A surface crowded with lysine and arginine poses an awkward chemical problem: the charged tips want acidic or polar partners, while the long aliphatic stems want something to pack against. This site on the YgiT-type zinc finger protein from Glaciimonas has basic loops beside strands that carry hydrophobic side chains and an aspartate, and the binder is an antibody Fv.

Target: MSCDACNGIQQRNRKGQGHAKLTPIGEPVKVRNMGQPAVIMTHYVCEDCGTKWQHEDDKRDAYAGWSIEI

Starting Fv: VH: EVQLVESGGGLVQPGGSLRLSCAASGFTLSTADIHWVRQAPGKGLEWVARIWPLKSDTRYADSVKGRFTISADTSKNTAYLQMNSLRAEDTAVYYCAKYDFDDWEERMDVWGQGTLVTVSS VL: DIQMTQSPSSLSASVGDRVTITCRASQDVSSYVINKLAWYQQKPGKAPKLLIYWADNLESGVPSRFSGSGSGTDFTLTISSLQPEDFATYYCQQDDELPYTFGQGTKVEIK

Folding the sequences together gives this model.
């Protein structure tokens, strides 16, 4: 069950905001699909509800940004 | 050595057409974006167009939309800027620039020497 | 479109001076922690040369007297000790969203 702060995250928006209780898990990871520019992926966990998030920094994809890891 | 060499500039009358070439060497054109950036005499830099050759995705500044067409021929490792309906305000040095897809950073790291386009009666 | 405003438009300085140039974006040019902001040097008759990318990363081969700082909308290029070869025009540029836009330039002249 996601907390109210996590439910407020605008997914599928590259400029979407996270929230203060998201704690990074490890270092940013550069991901490259064949023949495409690398994107920067950062993984997080919410301190309050334990939801695992990832953030994709990809300025070529307006629908990048926050998404829930499953 | 990574290089870009522009060619095709010159003097043209208003309403005329010109095609610029941007020959790439030292890298494969399909692995980067190619941008055209222009600079009017004594003025600053203005972005004109971009092609993402892998996706055939093109983008244009509002000032040139409908008049300019950016393209790439990967077999010749060359990008082009077709300029139609030229106006006096299109007079500028035209640079092509490589927008690198480096795993760590994206940036305009390599520029050509520029080619002058003069639009005058 | 993101408008980029540089200050000052020109400055005069002596060799050895610390030079500071500012750049303001009309909207945030960052994505999370990465500021999509570059600085270029241009000498007369030459193509622009990349100095700084992502606001504070020095391009390979650029002297360490050049540095960048700032975030979001406000950015600074600093030359810690001006050298004779640094007299040029400097441009900031955002590459967060197309059209990529440049500041109007700052001309650095010898006093």

H: and L: mark the antibody's heavy and light chains, each numbered sequentially, and residues without a prefix belong to the target. All structures and binding effects here are computed estimates, which only experiments could confirm. Each variant is built on the incumbent, the best design so far, and compared with it.

The first variant, H:D33Q + H:Y99F + L:D96E, scores far below the starting design. Originally, H:D33 in CDR-H1 pairs with R60, H:Y99 in CDR-H3 hydrogen-bonds to K59, and L:D96 in CDR-L3 pairs with R14 and K15. The edits remove a charge, delete a hydroxyl and lengthen an acid. Any of these could matter, but the variant has no reliable pose to inspect.

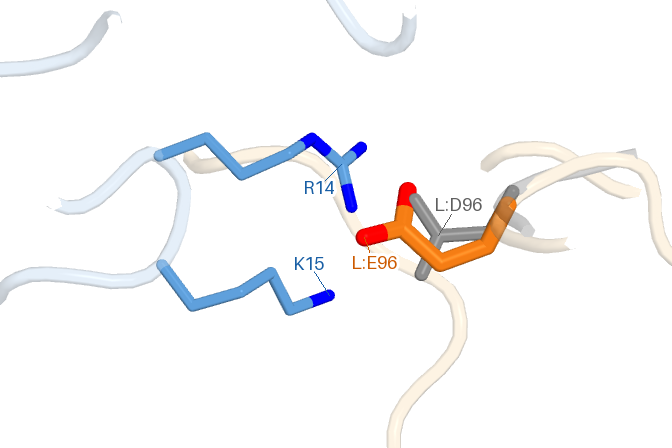
L:D96E near R14 and K15, with the variant overlaid on the earlier pose, the old side chain gray, the new one orange and target residues blue. Each close-up shows one of several predicted models, with close polar atoms joined by dashes; the description keeps to bonds found in a majority of the models.

H:F101I + H:W104D + L:S31L is expected to hurt binding. In the incumbent, the CDR-H3 aromatics H:F101 and H:W104 rest against P37 and R60, and against K30, respectively, while L:S31 in CDR-L1 hydrogen-bonds to D57. Losing those rings and the hydroxyl is a plausible cost, though the new placement is too uncertain to tell.

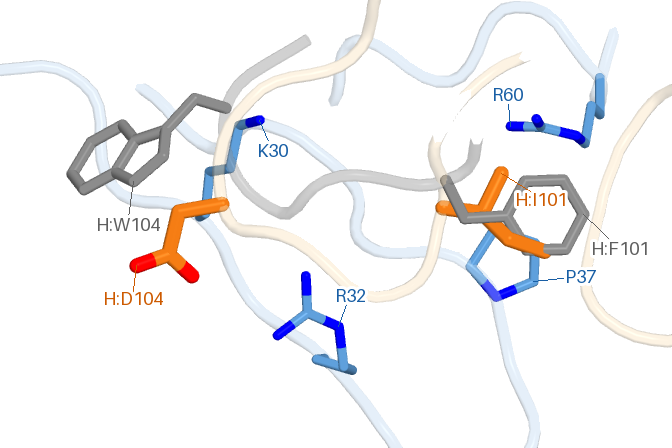
H:F101I and H:W104D with K30, R32, P37 and R60.

With H:D103E + L:Y32V + L:D95H, the prediction falls far below the incumbent. H:D103 starts out paired with R32, L:D95 with K59, and L:Y32 lies against Y44, H55 and W66. Valine offers less surface, and histidine lacks the negative charge that suits a lysine. Again no dependable pose emerges, so the starting design stays.

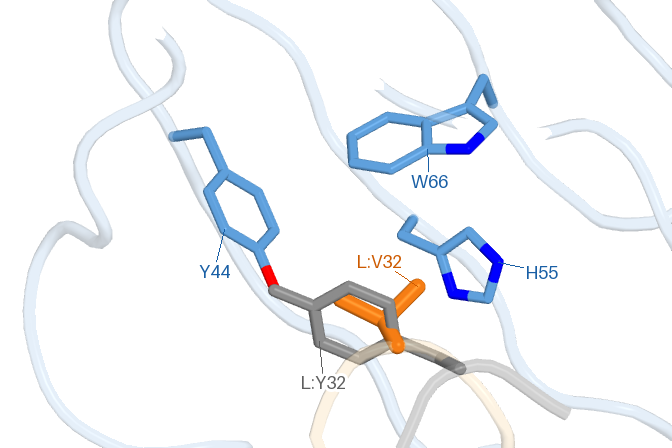
L:Y32V with Y44, H55 and W66.

H:D33E + L:K36Y is expected to help, and becomes the incumbent. The longer acid at H:33 keeps the salt bridge to R60. In CDR-L1, tyrosine exchanges the lysine's salt bridge to D57 for a hydrogen bond and still lies along K59. Removing a positive charge from beside K59 may be the benefit, although the edits are not tested separately. Elsewhere, H:D103 gains a backbone hydrogen bond to R32 and H:F101 leaves R60.

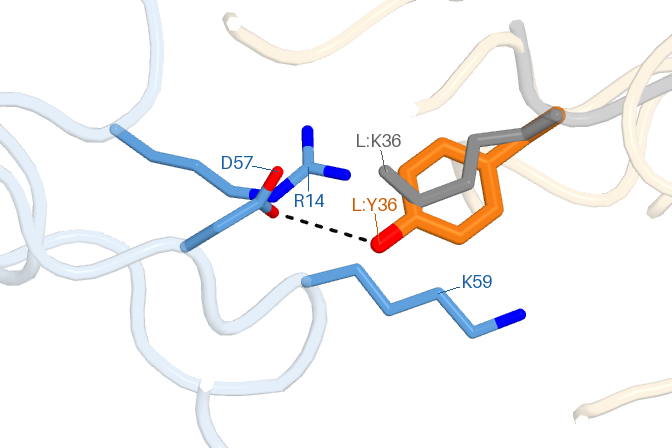
L:K36Y with R14, D57 and K59.

Next, H:F101E + H:W104F + L:S31D scores about level with the incumbent and is not kept. Glutamate at H:101 retains P37 but loses Q36, while phenylalanine at H:104 keeps K30 and I40 and adds A38. L:D31 trades the serine's hydrogen bond for a salt bridge to R14, but sits near the like-charged D57. H:E106 also loses its pairing with K59, so gains and losses may cancel.

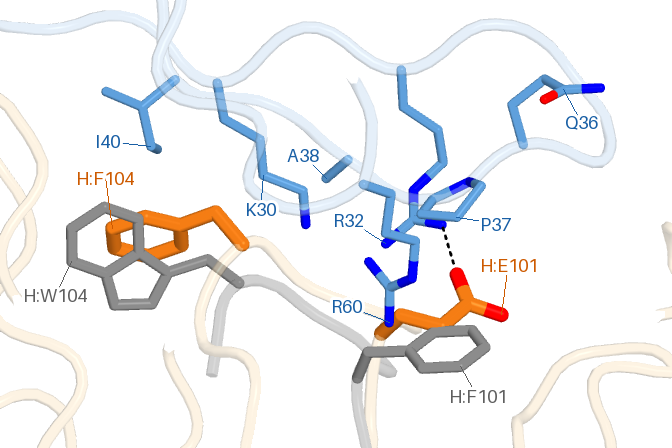
H:F101E and H:W104F with K30, Q36, P37, A38 and I40.

H:W104Q + L:D95Y + L:E97D scores below the incumbent. Glutamine still reaches K30 but gives up the tryptophan's packing on I40. Tyrosine at L:95 preserves the backbone hydrogen bond to K59 without the salt bridge, and H:Y99 and H:E106 lose contacts with that lysine too. L:E97 only grazes R14 and K15 to begin with, so the other edits are likelier causes.

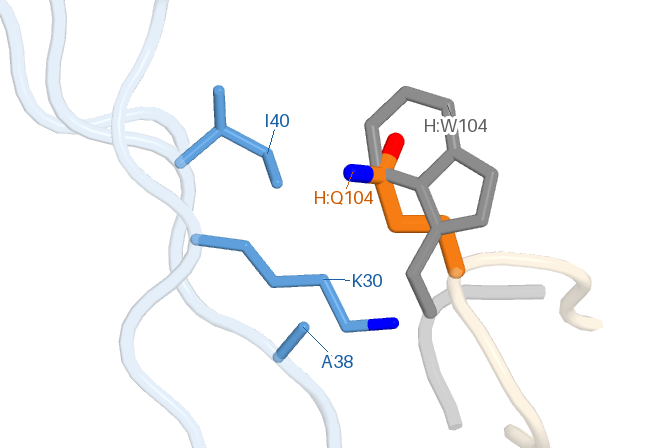
H:W104Q with K30, A38 and I40.

The variant H:L54G + L:Y32P + L:Y100F scores above the incumbent and replaces it. Glycine in CDR-H2 gives up Q36, proline keeps H55 and W66 but leaves Y44, and phenylalanine in CDR-L3 loses the hydrogen bond to K59. These losses hardly explain an improvement. Proline might favorably restrict CDR-L1, and L:Y36 does gain packing on D57, while L:D96 adds a backbone hydrogen bond to R14.

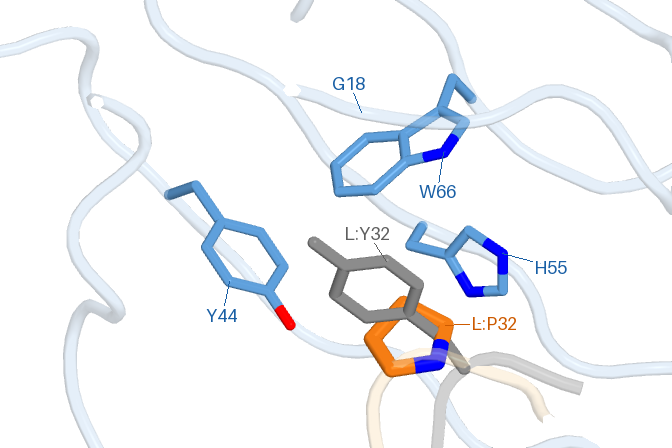
L:Y32P with Y44, H55 and W66.

H:Y99R + L:S31V is expected to hurt. Arginine replaces the tyrosine's hydrogen bond and packing on K59 with a positive charge near K59 and R60, and both H:E106 and L:D95 lose their salt bridges to K59. Valine touches R14, H55 and D57 but has no hydroxyl to offer the aspartate. Charge repulsion is a reasonable suspect.

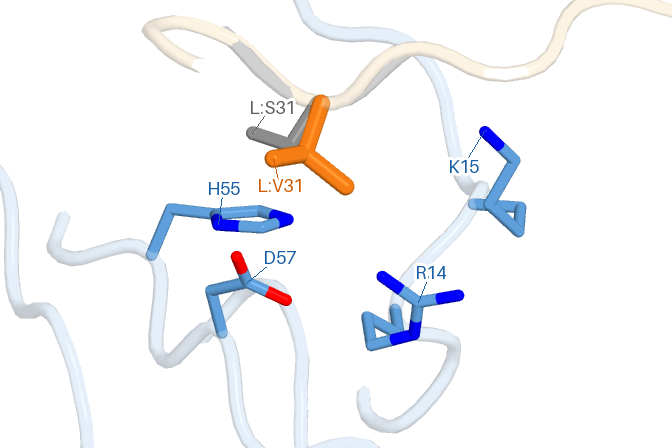
L:S31V with R14, H55 and D57.

Pairing the same arginine with an acid, H:Y99R + L:Y36E, also scores below the incumbent. L:E36 forms a salt bridge to K59, but puts negative charge beside D57, where tyrosine donates a hydrogen bond. H:R99 again crowds the basic pair, and H:E106 and L:D95 again lose K59. The new ion pair apparently cannot repay that disruption.

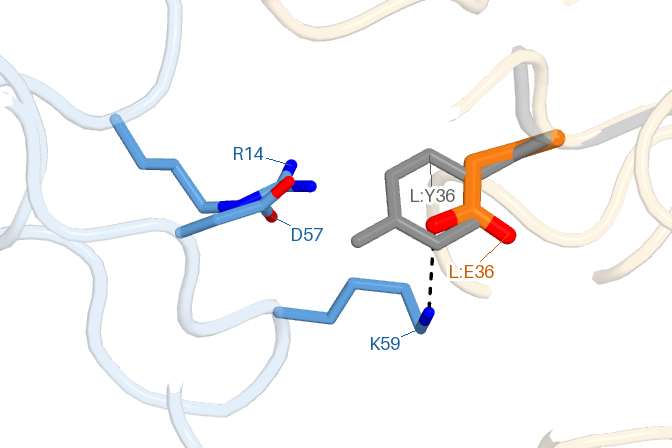
L:Y36E with R14, D57 and K59.

L:P32Y + L:D95Y + L:F100D is expected to hurt considerably. The restored tyrosine at L:32 contacts H55 and W66, just as proline does, without recovering Y44. L:Y95 forfeits the salt bridge to K59, and L:D100 makes no lasting contact to replace it. H:Y99 and H:E106 also lose contacts with K59, which suggests that an acid must be well placed to serve this lysine.

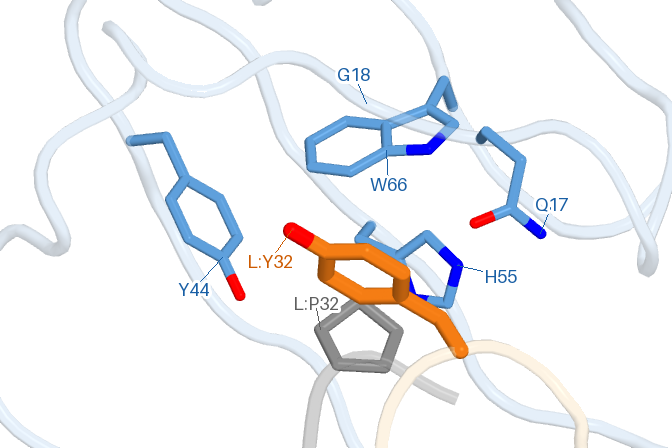
L:P32Y with Y44, H55 and W66.

For H:E33S + H:D102E + L:D95L, the result is below the incumbent. Serine no longer engages R60, and leucine keeps only the backbone hydrogen bond to K59. H:102 holds its backbone hydrogen bond to R32 with either acid. The lost ion pairs are the simplest explanation, even though the unfavorable approach of H:R50 to R60 disappears.

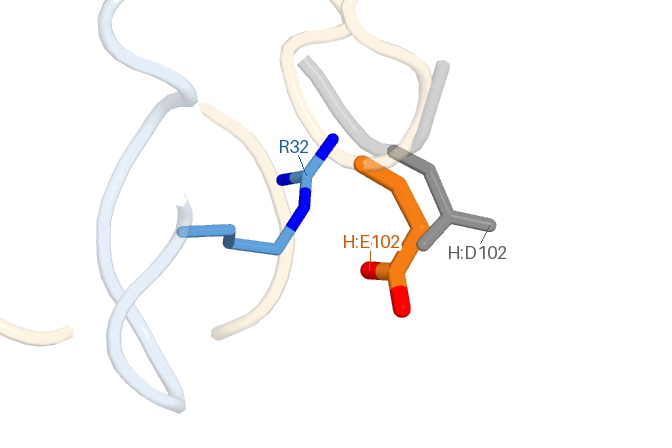
H:D102E with R32.

H:Y99W + L:S31N + L:Y36D lands far below the incumbent. Tryptophan packs on K59 but loses the tyrosine's hydrogen bond, whereas asparagine preserves the bond from L:31 to D57. L:D36 pairs with K59 while abandoning D57, and the salt bridges from H:E106 and L:D95 to K59 vanish. As with L:Y36E, an acid here accompanies the loss of existing partners, though both variants also change H:99.

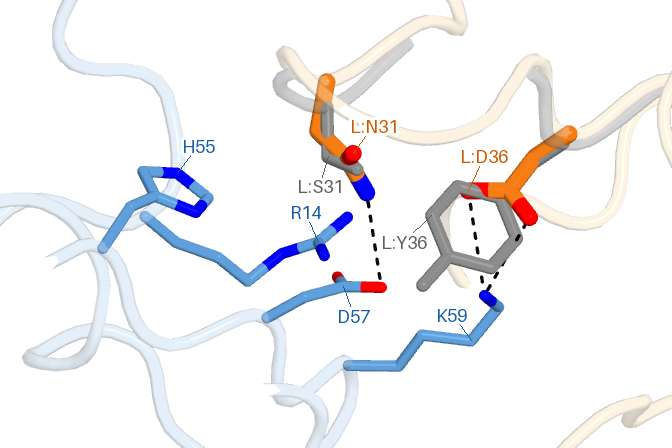
L:Y36D and L:S31N with R14, H55, D57 and K59.

A large drop is predicted for H:W52F + H:W104F + L:S31D. In CDR-H2, the smaller ring at H:52 keeps P37 but loses R60, whose guanidinium group suits a broad aromatic face. H:F104 retains K30 and I40, and L:D31 again sits between attraction to R14 and repulsion from D57. Those two edits appeared in the level variant earlier, which points toward H:W52F, although the background and accompanying edit differ.

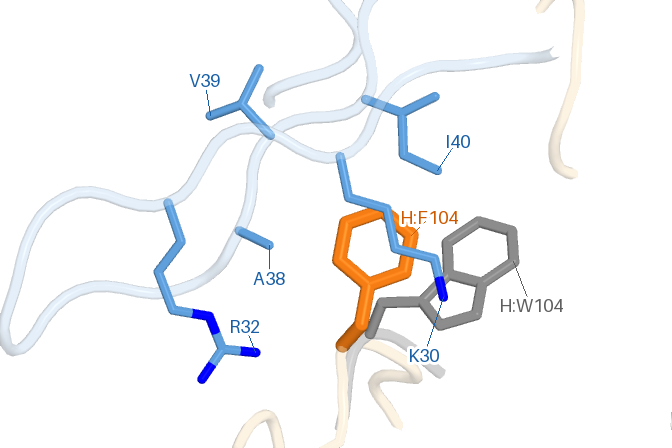
H:W104F with K30, A38 and I40.

H:G54L + L:V33I + L:F100Y is expected to help and takes over as incumbent. Two edits are reversions: leucine packs on G35 and Q36 again, and tyrosine recovers its hydrogen bond to K59. In CDR-L1, valine only brushes P28 and T42, whereas isoleucine, one carbon larger, settles against both and reaches I40. Each edit adds contact, so the credit cannot be divided.

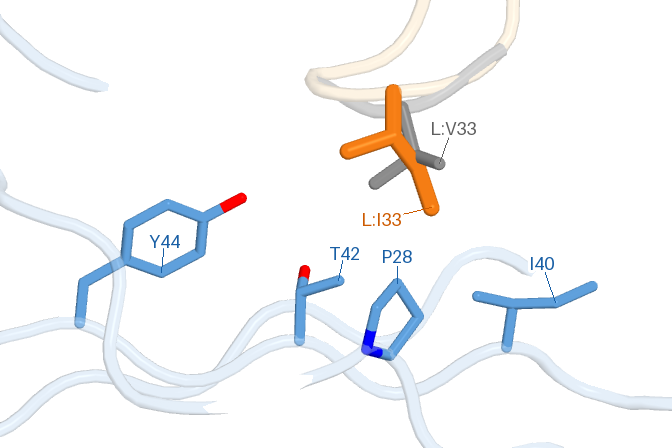
L:V33I with P28, I40 and T42.

H:W52Y + L:P32I scores below that incumbent. Tyrosine keeps P37 and hydrogen-bonds to the G35 backbone but, like phenylalanine, loses R60. Isoleucine covers H55 and W66 as proline does, yet L:Y36 loses its packing on D57. Either the smaller ring or a less constrained loop could be responsible.

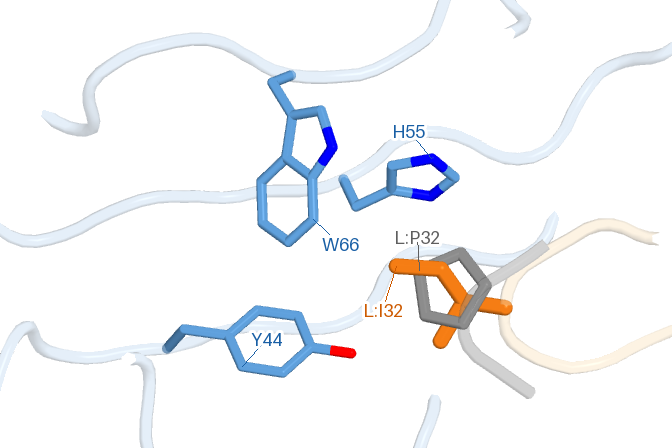
L:P32I with Y44, H55 and W66.

The best design overall therefore carries H:D33E + L:Y32P + L:V33I + L:K36Y relative to the start. It is predicted to bind far better than the starting Fv, with moderate confidence in the modelled interface.

Final Fv: VH: EVQLVESGGGLVQPGGSLRLSCAASGFTLSTAEIHWVRQAPGKGLEWVARIWPLKSDTRYADSVKGRFTISADTSKNTAYLQMNSLRAEDTAVYYCAKYDFDDWEERMDVWGQGTLVTVSS VL: DIQMTQSPSSLSASVGDRVTITCRASQDVSSPIINYLAWYQQKPGKAPKLLIYWADNLESGVPSRFSGSGSGTDFTLTISSLQPEDFATYYCQQDDELPYTFGQGTKVEIK

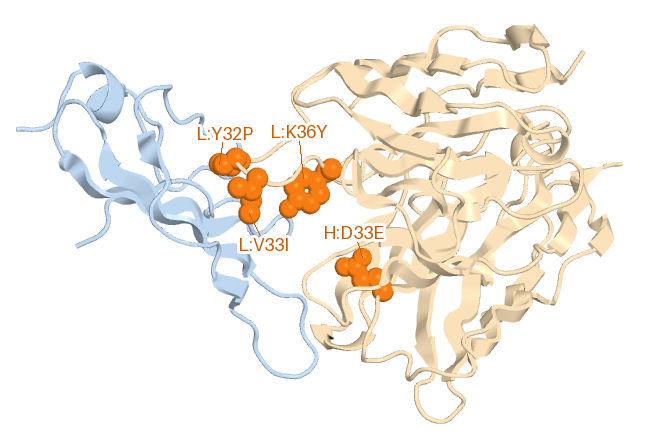
The final complex, with the target pale blue, the binder pale orange and the side chains that differ from the start as orange spheres.

What the predictions favor is a mix of acids and aromatics around K59 and R60. K59 takes carboxylates from L:D95 and H:E106 and contacts from tyrosines at H:99, L:36 and L:100. R60 takes H:E33, H:E106 and the tryptophan at H:52. L:D96 serves R14 and K15, while D57 suits neutral hydrogen-bond donors at L:31 and L:36. Around these, the favored packing comes from proline at L:32 on H55 and W66, isoleucine at L:33 on P28, I40 and T42, leucine at H:54 on G35 and Q36, and an aromatic at H:104 on K30 and I40.

The predictions argue against removing the acid at L:95 or H:33, shrinking H:W52, or replacing H:Y99, especially with a positive charge. Extra acids beside D57 bring no predicted gain, even when they form a salt bridge. Since every variant combines edits, these preferences remain inferences, firmest where the same pattern recurs.